# Designing a minibinder against a Planctomycetia glyoxalase

The target was a glyoxalase from Planctomycetia.

Target sequence: MQRREMLLTPFGLLAATAIGEQTLAALVDGDKDKKEYLIKECGLTYDHLGIPTDQEMKWDTYLDNLKIHIQEYENDPFGIEWMKFESGCPLPEIIQKRPHVAFVVNDIEKAAKGFEMLVPISEPRPGMKTCFIVHKGIGIEFVVRAK

Starting binder sequence: MADLSPEELAEIRAALREVNPGLEDQPDEVIEQAVDDILRRGGEPISSQDEPEFQELLAVIHEANGGGDEPTQNQRMAVSMVFYAVRQWLRRRQ

Predicted starting complex, target first:
């Protein structure tokens, strides 16, 4: 295998029919076709926006292993999850310093396929599995909730 | 096995520090494994804990931390962050 990434992507015309080296979602260049895959195959549905803050607020939850104070998005009139990160949080700086957008999906591994994983699947709350990918410098969170 | 110069290792440690300051101290063997895994992927992202490259780097990180019990979630997060840092480093070189 070559030591660096080769720009070997076929242009999407005939390669989709002749070459099995990429999935359909990967063969089609452009965010529009990836969006269609995420919606139709993965059930992508907006969940919340997470915003880091240094403001003092009434904190609903403390995740002690991650050192995060959270005001739950259900308690915010605009559906914002407010997060205050304590020193020593093990999460990437991107999650600690920038907003993230969260979506419910039907299958986290399927939704994450082809994206760069930033935080692997975990269960931060009972019945809630989540991961983060990185997309254009921000975290995208995929969520599955048990009934 | 990656053949990394001291200058390349220093660049990768700077990239690790940017991702999370606590990552800067990863052993050379972790960095070398991550570079090997990323190069073997030909630029494809590592998108699942079930992928062989994820498990290979996780094993190296787990052993570097004393081994034993199941890997922790912090160790799993470190795998993803190290891969991200290495990919950022490679992008800067191209």
């Amino acid at each position: 295998m070559q030591r660096r990434e080769m720009l070997l992507t076929p242009f999407g015309l005939l390669a989709a029919t002749a070459i099995g080296e990429q999935t359909l979602a990967a063969l089609v260049d452009g965010d529009k076709d990836k969006k269609e895959y995420l919606i139709k195959e993965c059930g992508l549905t907006y969940d919340h926006l997470g915003i880091p803050t240094d403001q003092e607020m009434k904190w609903d939850t403390y995740l002690d292993n991650l050192k995060i104070h959270i005001q739950e998005y259900e308690n915010d009139p605009f559906g914002i999850e407010w997060m205050k990160f304590e020193s020593g949080c093990p999460l990437p700086e991107i999650i600690q310093k920038r907003p993230h957008v969260a979506f419910v999906v039907n299958d986290i591994e399927k939704a994450a396929k082809g994206f760069e994983m930033l935080v692997p699947i975990s269960e931060p709350r009972p019945g809630m599995k989540t991961c983060f990918i990185v997309h254009k410098g921000i975290g995208i969170e995929f969520v599955v909730r048990a009934k | 096995m990656a053949d990394l110069s001291p200058e390349e290792l220093a660049e990768i440690r700077a990239a690790l520090r940017e991702v999370n300051p606590g990552l800067e101290d990863q052993p050379d063997e972790v960095i070398e494994q991550a570079v090997d895994d990323i190069l073997r992927r030909g630029g494809e992202p590592i998108s699942s804990q079930d992928e062989p490259e994820f498990q290979e780097l996780l094993a190296v990180i787990h052993e570097a931390n004393g081994g034993g019990d199941e890997p922790t979630q912090n160790q799993r997060m470190a795998v993803s962050m190290v891969f991200y840092a290495v990919r950022q480093w490679l992008r800067r070189r191209q």

Every structure here was computed, and every verdict on binding was derived from those predicted interfaces rather than measured.

## Helices 1, 2 and 4 and the loops between

We began with E18L, R40Y and S48A, together predicted to reduce affinity sharply. Binder Glu18 in helix 1 had only grazed target Glu93, Ser48 in a loop had brushed target Glu109 and Met117, and Arg40 in helix 2 had no steady partner. The mutant could not be placed reliably, a loss those faint contacts did not explain.

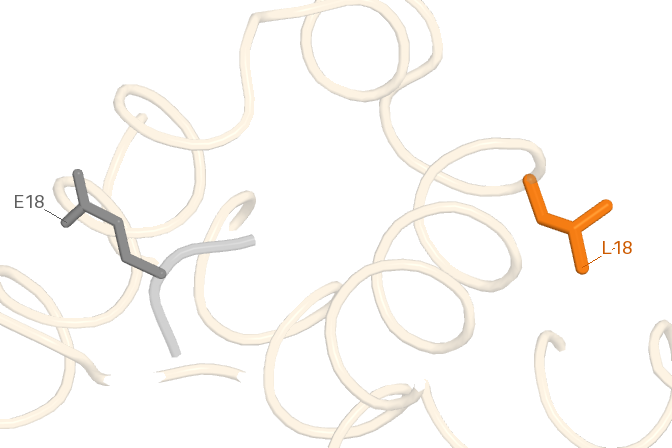
E18L laid onto the earlier design's pose, with the old side chain gray and the new one orange; target residues, blue in other close-ups, are too distant to appear. The close-ups each come from a single predicted structure, whose polar contacts are dashed; the description keeps to bonds found in a majority of the models.

Next came S80Q with Y84V in helix 4, predicted to be a much weaker binder than the running best. Binder Ser80 had sat against target Met117 and Leu118, while Tyr84 covered target Ile94, Glu116, Leu118 and Val134. No convincing pose emerged. Glutamine may have crowded a tight spot, or valine may have left a largely hydrophobic patch uncovered.

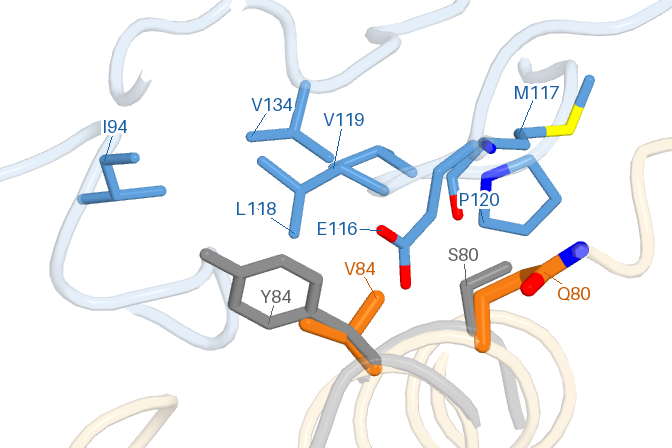
Y84V and S80Q with target residues including Ile94, Met117, Leu118 and Val134.

For G43S, R76E and Y84F, the model returned severely impaired binding. The binder's loop residue Gly43 had no lasting contact, and Arg76 in helix 4 had just reached target Pro120. Phenylalanine kept the ring at 84 but lacked the hydroxyl. With no dependable pose, we could not separate that loss from the charge reversal or the reduced loop flexibility.

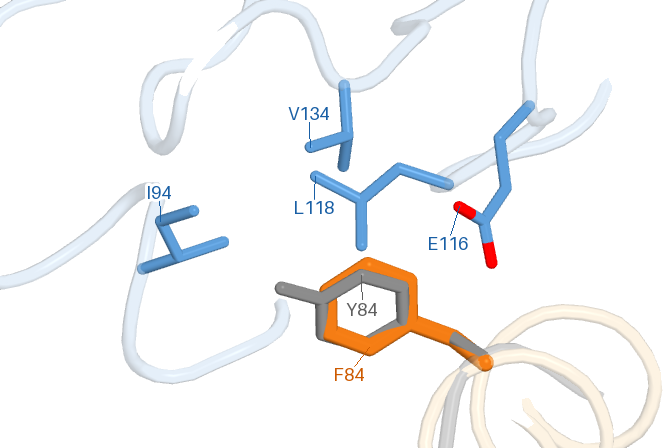
Y84F with target Ile94, Glu116, Leu118 and Val134.

When N20Q and R76K were introduced, the predicted complex was tighter. In the loop after helix 1, binder Asn20 had hydrogen-bonded to the backbone of target Leu91; glutamine reached that of Pro90 too. Binder Lys76 settled against target Pro120, which arginine had only skimmed. Binder Gln73 gained a bond to the Pro120 backbone, while Gln49 lost its bond to target Ile121. Either mutation might have helped, and both entered the running best.

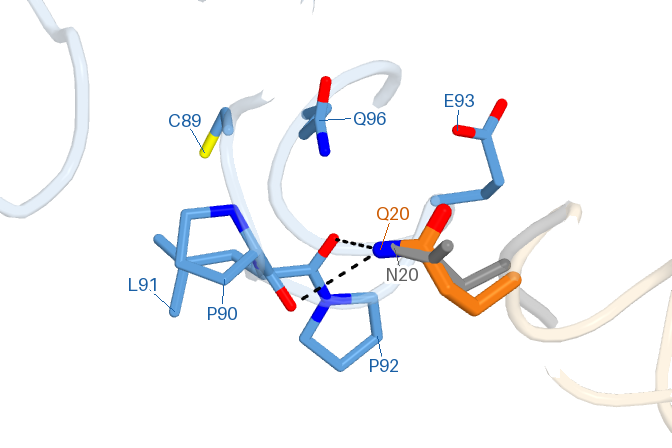
N20Q with target residues including Cys89, Pro90, Leu91 and Glu93.

F83H, in helix 4, was predicted to be affinity-neutral. Binder Phe83 had scarcely met target Glu116, and histidine found no steady partner. Nearby, binder Ser47 and Gln49 gained hydrogen bonds, while Ile46 lost one and Ser80 left target Pro120. Position 83 seemed peripheral, and we kept phenylalanine.

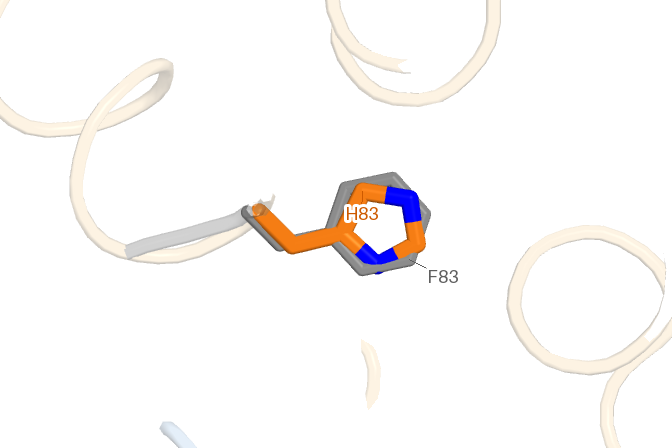
F83H, with no target residue near enough to draw.

## Helix 3 and the contacts around target Pro120

The mutant carrying E18N, P21A and F54N was computed to bind far more weakly than the running best. Binder position 18 still grazed target Glu93, but Ala21 in the following loop lost most of proline's packing there. In helix 3, Asn54 gave up phenylalanine's contact with target Pro120. Binder Gln73 and Met77 also lost contacts, so removing the two rings may have loosened the wider interface.

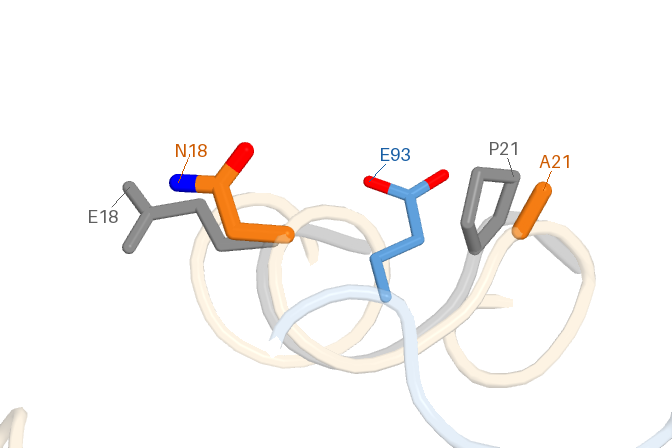
P21A and E18N with target Glu93.

S47G with S80I gave a prediction of greatly impaired binding. In its loop, binder Ser47 had rested on target Lys113 and Gly114, hydrogen-bonding to the latter's backbone; Ser80 had lain against target Leu118 and Pro120. The mutant's pose was unreliable. Glycine lacks a hydroxyl, and isoleucine, like glutamine earlier, may have been too bulky at 80.

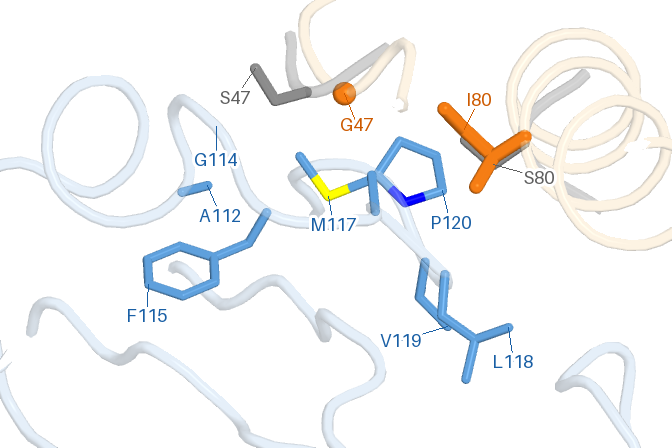
S80I and S47G with target residues including Gly114, Phe115, Leu118 and Pro120.

With F54Q and M81P in place, the modelled complex was much weaker. Binder Phe54 had packed against target Pro120, and Met81 against target Pro92. No trustworthy pose remained. Proline could have distorted helix 4, since it cannot donate a backbone hydrogen bond, and glutamine was probably a poor substitute for an aromatic ring.

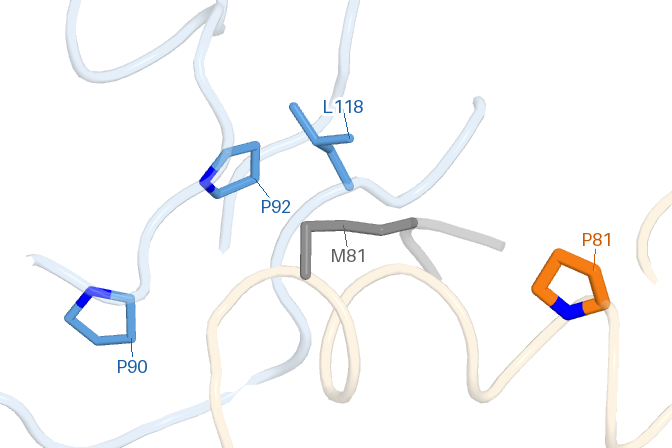
M81P laid onto the earlier design's pose, with target Pro90, Pro92 and Leu118.

## The loop after helix 1

The prediction for G22A was affinity-enhancing. Neither glycine nor alanine at this binder position made a steady target contact, so the contacts offered no explanation. Alanine restricts the backbone and may have steadied the loop carrying Gln20 and Pro21. This mutant became the running best.

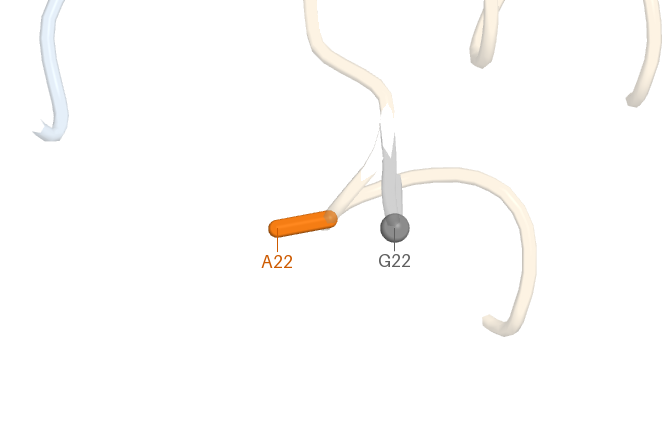
G22A, with no target residue near enough to draw.

## The loop before helix 3 and the face of helix 4

S47T, D50G and Y84W together made a far weaker predicted binder than the running best. Binder Thr47 lay against target Gly114 and Phe115, without serine's hydrogen bonds to their backbone or its contact with Lys113. Gly50 removed a negative charge near target Glu109 but probably loosened the loop. Binder Trp84 kept target Glu116 and Val134 while losing Ile94 and Leu118, suggesting that the larger ring fitted poorly.

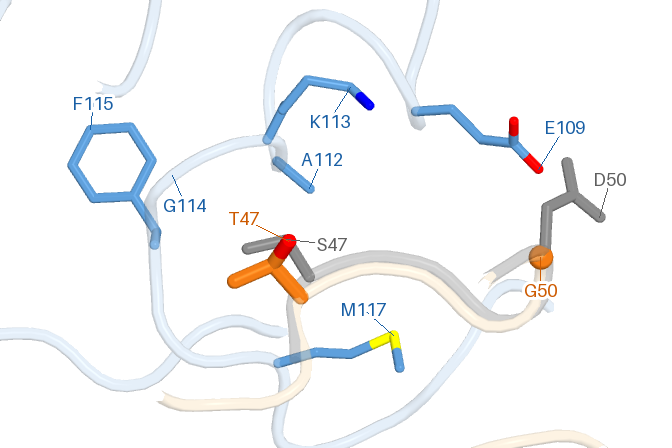
S47T and D50G with target residues including Glu109, Gly114 and Phe115.

For D28E, S47T and M77I, modelled binding was essentially unaltered. Binder position 28, in helix 2, stayed clear of the target, and Thr47 again packed without serine's hydrogen bonds. In helix 4, Met77 had spanned target Pro90, Val119 and Pro120; isoleucine held only Val119, although binder Asn74 picked up Pro90. The running best stood.

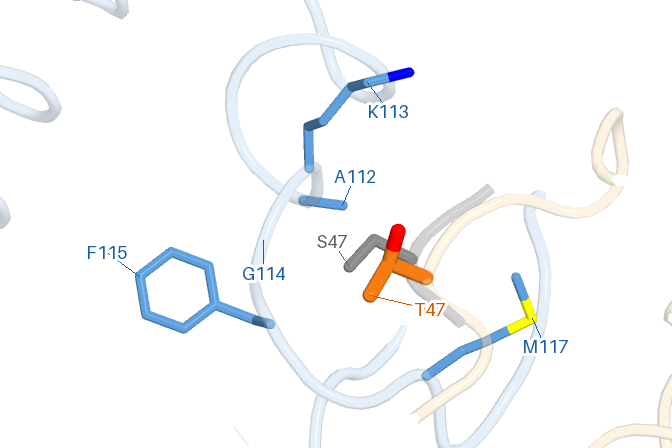
S47T with target residues including Lys113, Gly114 and Phe115.

When F54L, Q73H and S80T went in, the predicted complex weakened greatly. Binder Phe54 had contacted target Pro120, Gln73 in helix 4 had met target Ser122, and Ser80 had touched target Leu118. The mutant had no credible pose. Once again a ring was lost at 54 and bulk added at 80, but histidine could also have been responsible.

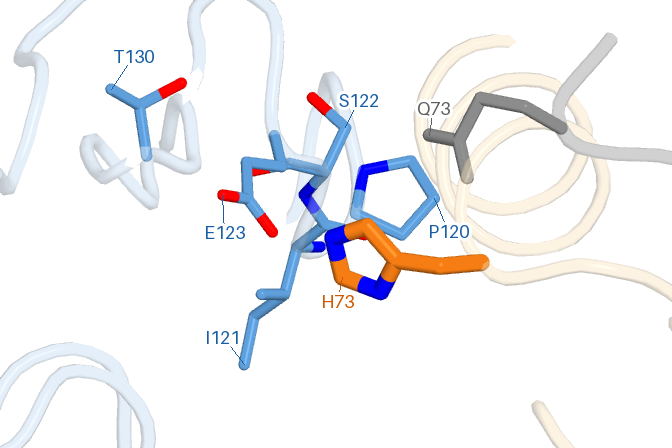
Q73H laid onto the earlier design's pose, with target residues including Pro120, Ile121 and Ser122.

M77I alone was predicted to reduce affinity. Binder Ile77 kept target Val119 and Pro120 but lost Pro90. Binder Asn74 took up that proline and Arg91 formed a salt bridge with target Glu116, apparently without compensating. Methionine's long, flexible chain probably fitted better, so it stayed. By inference, D28E and S47T had together offset this cost earlier.

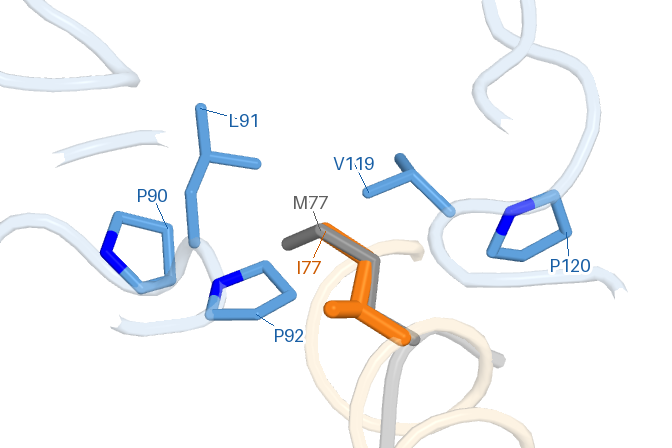
M77I with target residues including Pro90, Val119 and Pro120.

As a variant of the running best, the mutant with D28E, S47T and F54Y was a stronger predicted binder. Binder Glu28 remained away from the target, and Thr47 packed against target Gly114 and Phe115. Tyrosine kept a ring at 54 but contacted target Met117 instead of Pro120. Binder Gln49 now touched both and hydrogen-bonded to the backbone of target Ile121, perhaps securing the loop. All three mutations were carried forward, their individual contributions unresolved.

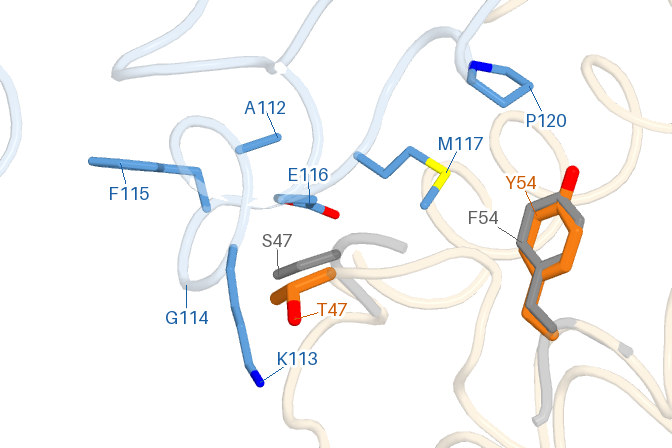
S47T and F54Y with target residues including Gly114, Phe115, Met117 and Pro120.

## The loops facing the target's backbone

The model's verdict on the reversions Q20N and T47S was impaired binding. Binder Asn20 matched glutamine's hydrogen bonds to the backbone of target Cys89, Pro90 and Leu91, so reach alone could not explain any preference for glutamine. Ser47 kept the packing and added a bond to target Gly114. Binder Ser80, however, lost its bond to the backbone of target Leu118, a possible indirect cost. We kept Gln20 and Thr47.

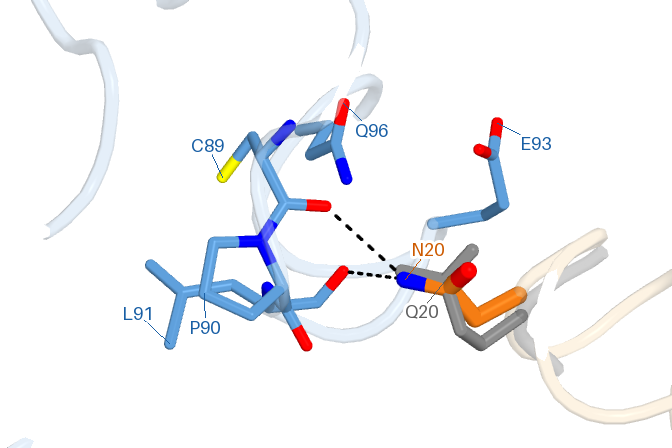
Q20N with target residues including Cys89, Pro90 and Leu91.

With I46V and Y54D, the computed complex was far weaker. Binder Ile46 had formed a backbone-to-backbone hydrogen bond with target Met117, and Tyr54 had packed against that same residue. Neither replacement held a steady contact, and binder Pro45, Thr47 and Gln49 lost packing too. Aspartate likely suited this nonpolar surface poorly, though valine may also have shifted the loop.

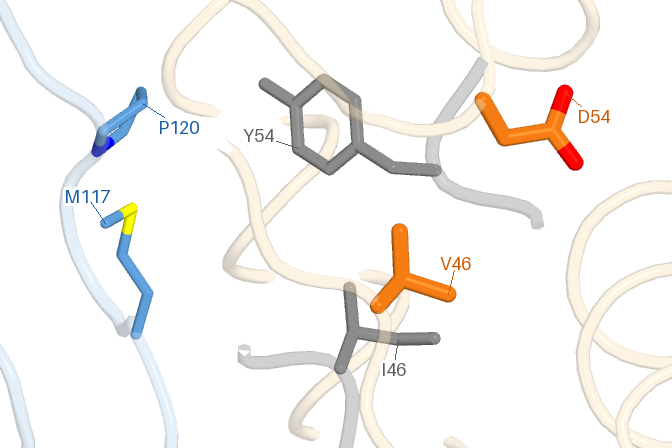
I46V and Y54D with target Met117 and Pro120.

## What this target wants

The best design carried N20Q, G22A, D28E, S47T, F54Y and R76K. It had a confidently modelled interface and was predicted to bind far better than the starting design.

Final sequence: MADLSPEELAEIRAALREVQPALEDQPEEVIEQAVDDILRRGGEPITSQDEPEYQELLAVIHEANGGGDEPTQNQKMAVSMVFYAVRQWLRRRQ

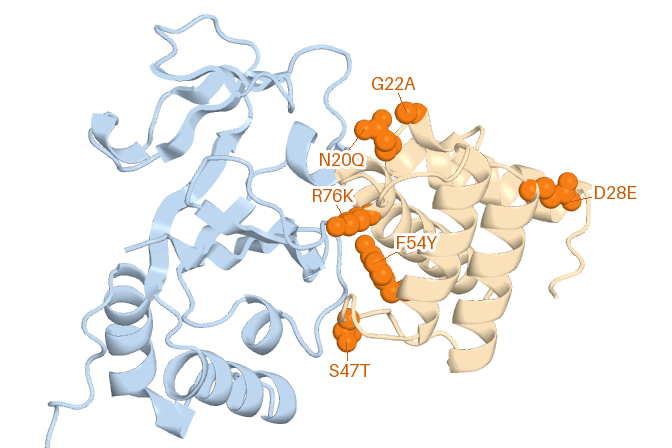
The final complex, with the target pale blue, the binder pale orange and side chains that differ from the start as orange spheres.

The predictions favored a binder that paired hydrogen bonds to the target's exposed loop backbone with close nonpolar packing. Along target Cys89 to Glu93, that meant binder Val19's backbone, an amide at 20 and proline at 21, supported by alanine at 22. Along target Gly114 to Ser122, it meant Ile46's backbone, threonine at 47, glutamine at 49 and 73, and an aromatic ring at 54.

On helix 4, they favored a flexible methionine at 77, a small serine at 80, methionine at 81 against target Pro92, tyrosine at 84 over the hydrophobic patch, and Arg87 paired with target Glu116.

They argued against isoleucine at 77 and, less directly, against bulk at 80, proline at 81, replacing Tyr84 or losing the ring at 54. Those latter cautions came from combined mutations, so the blame on any single position remained an inference.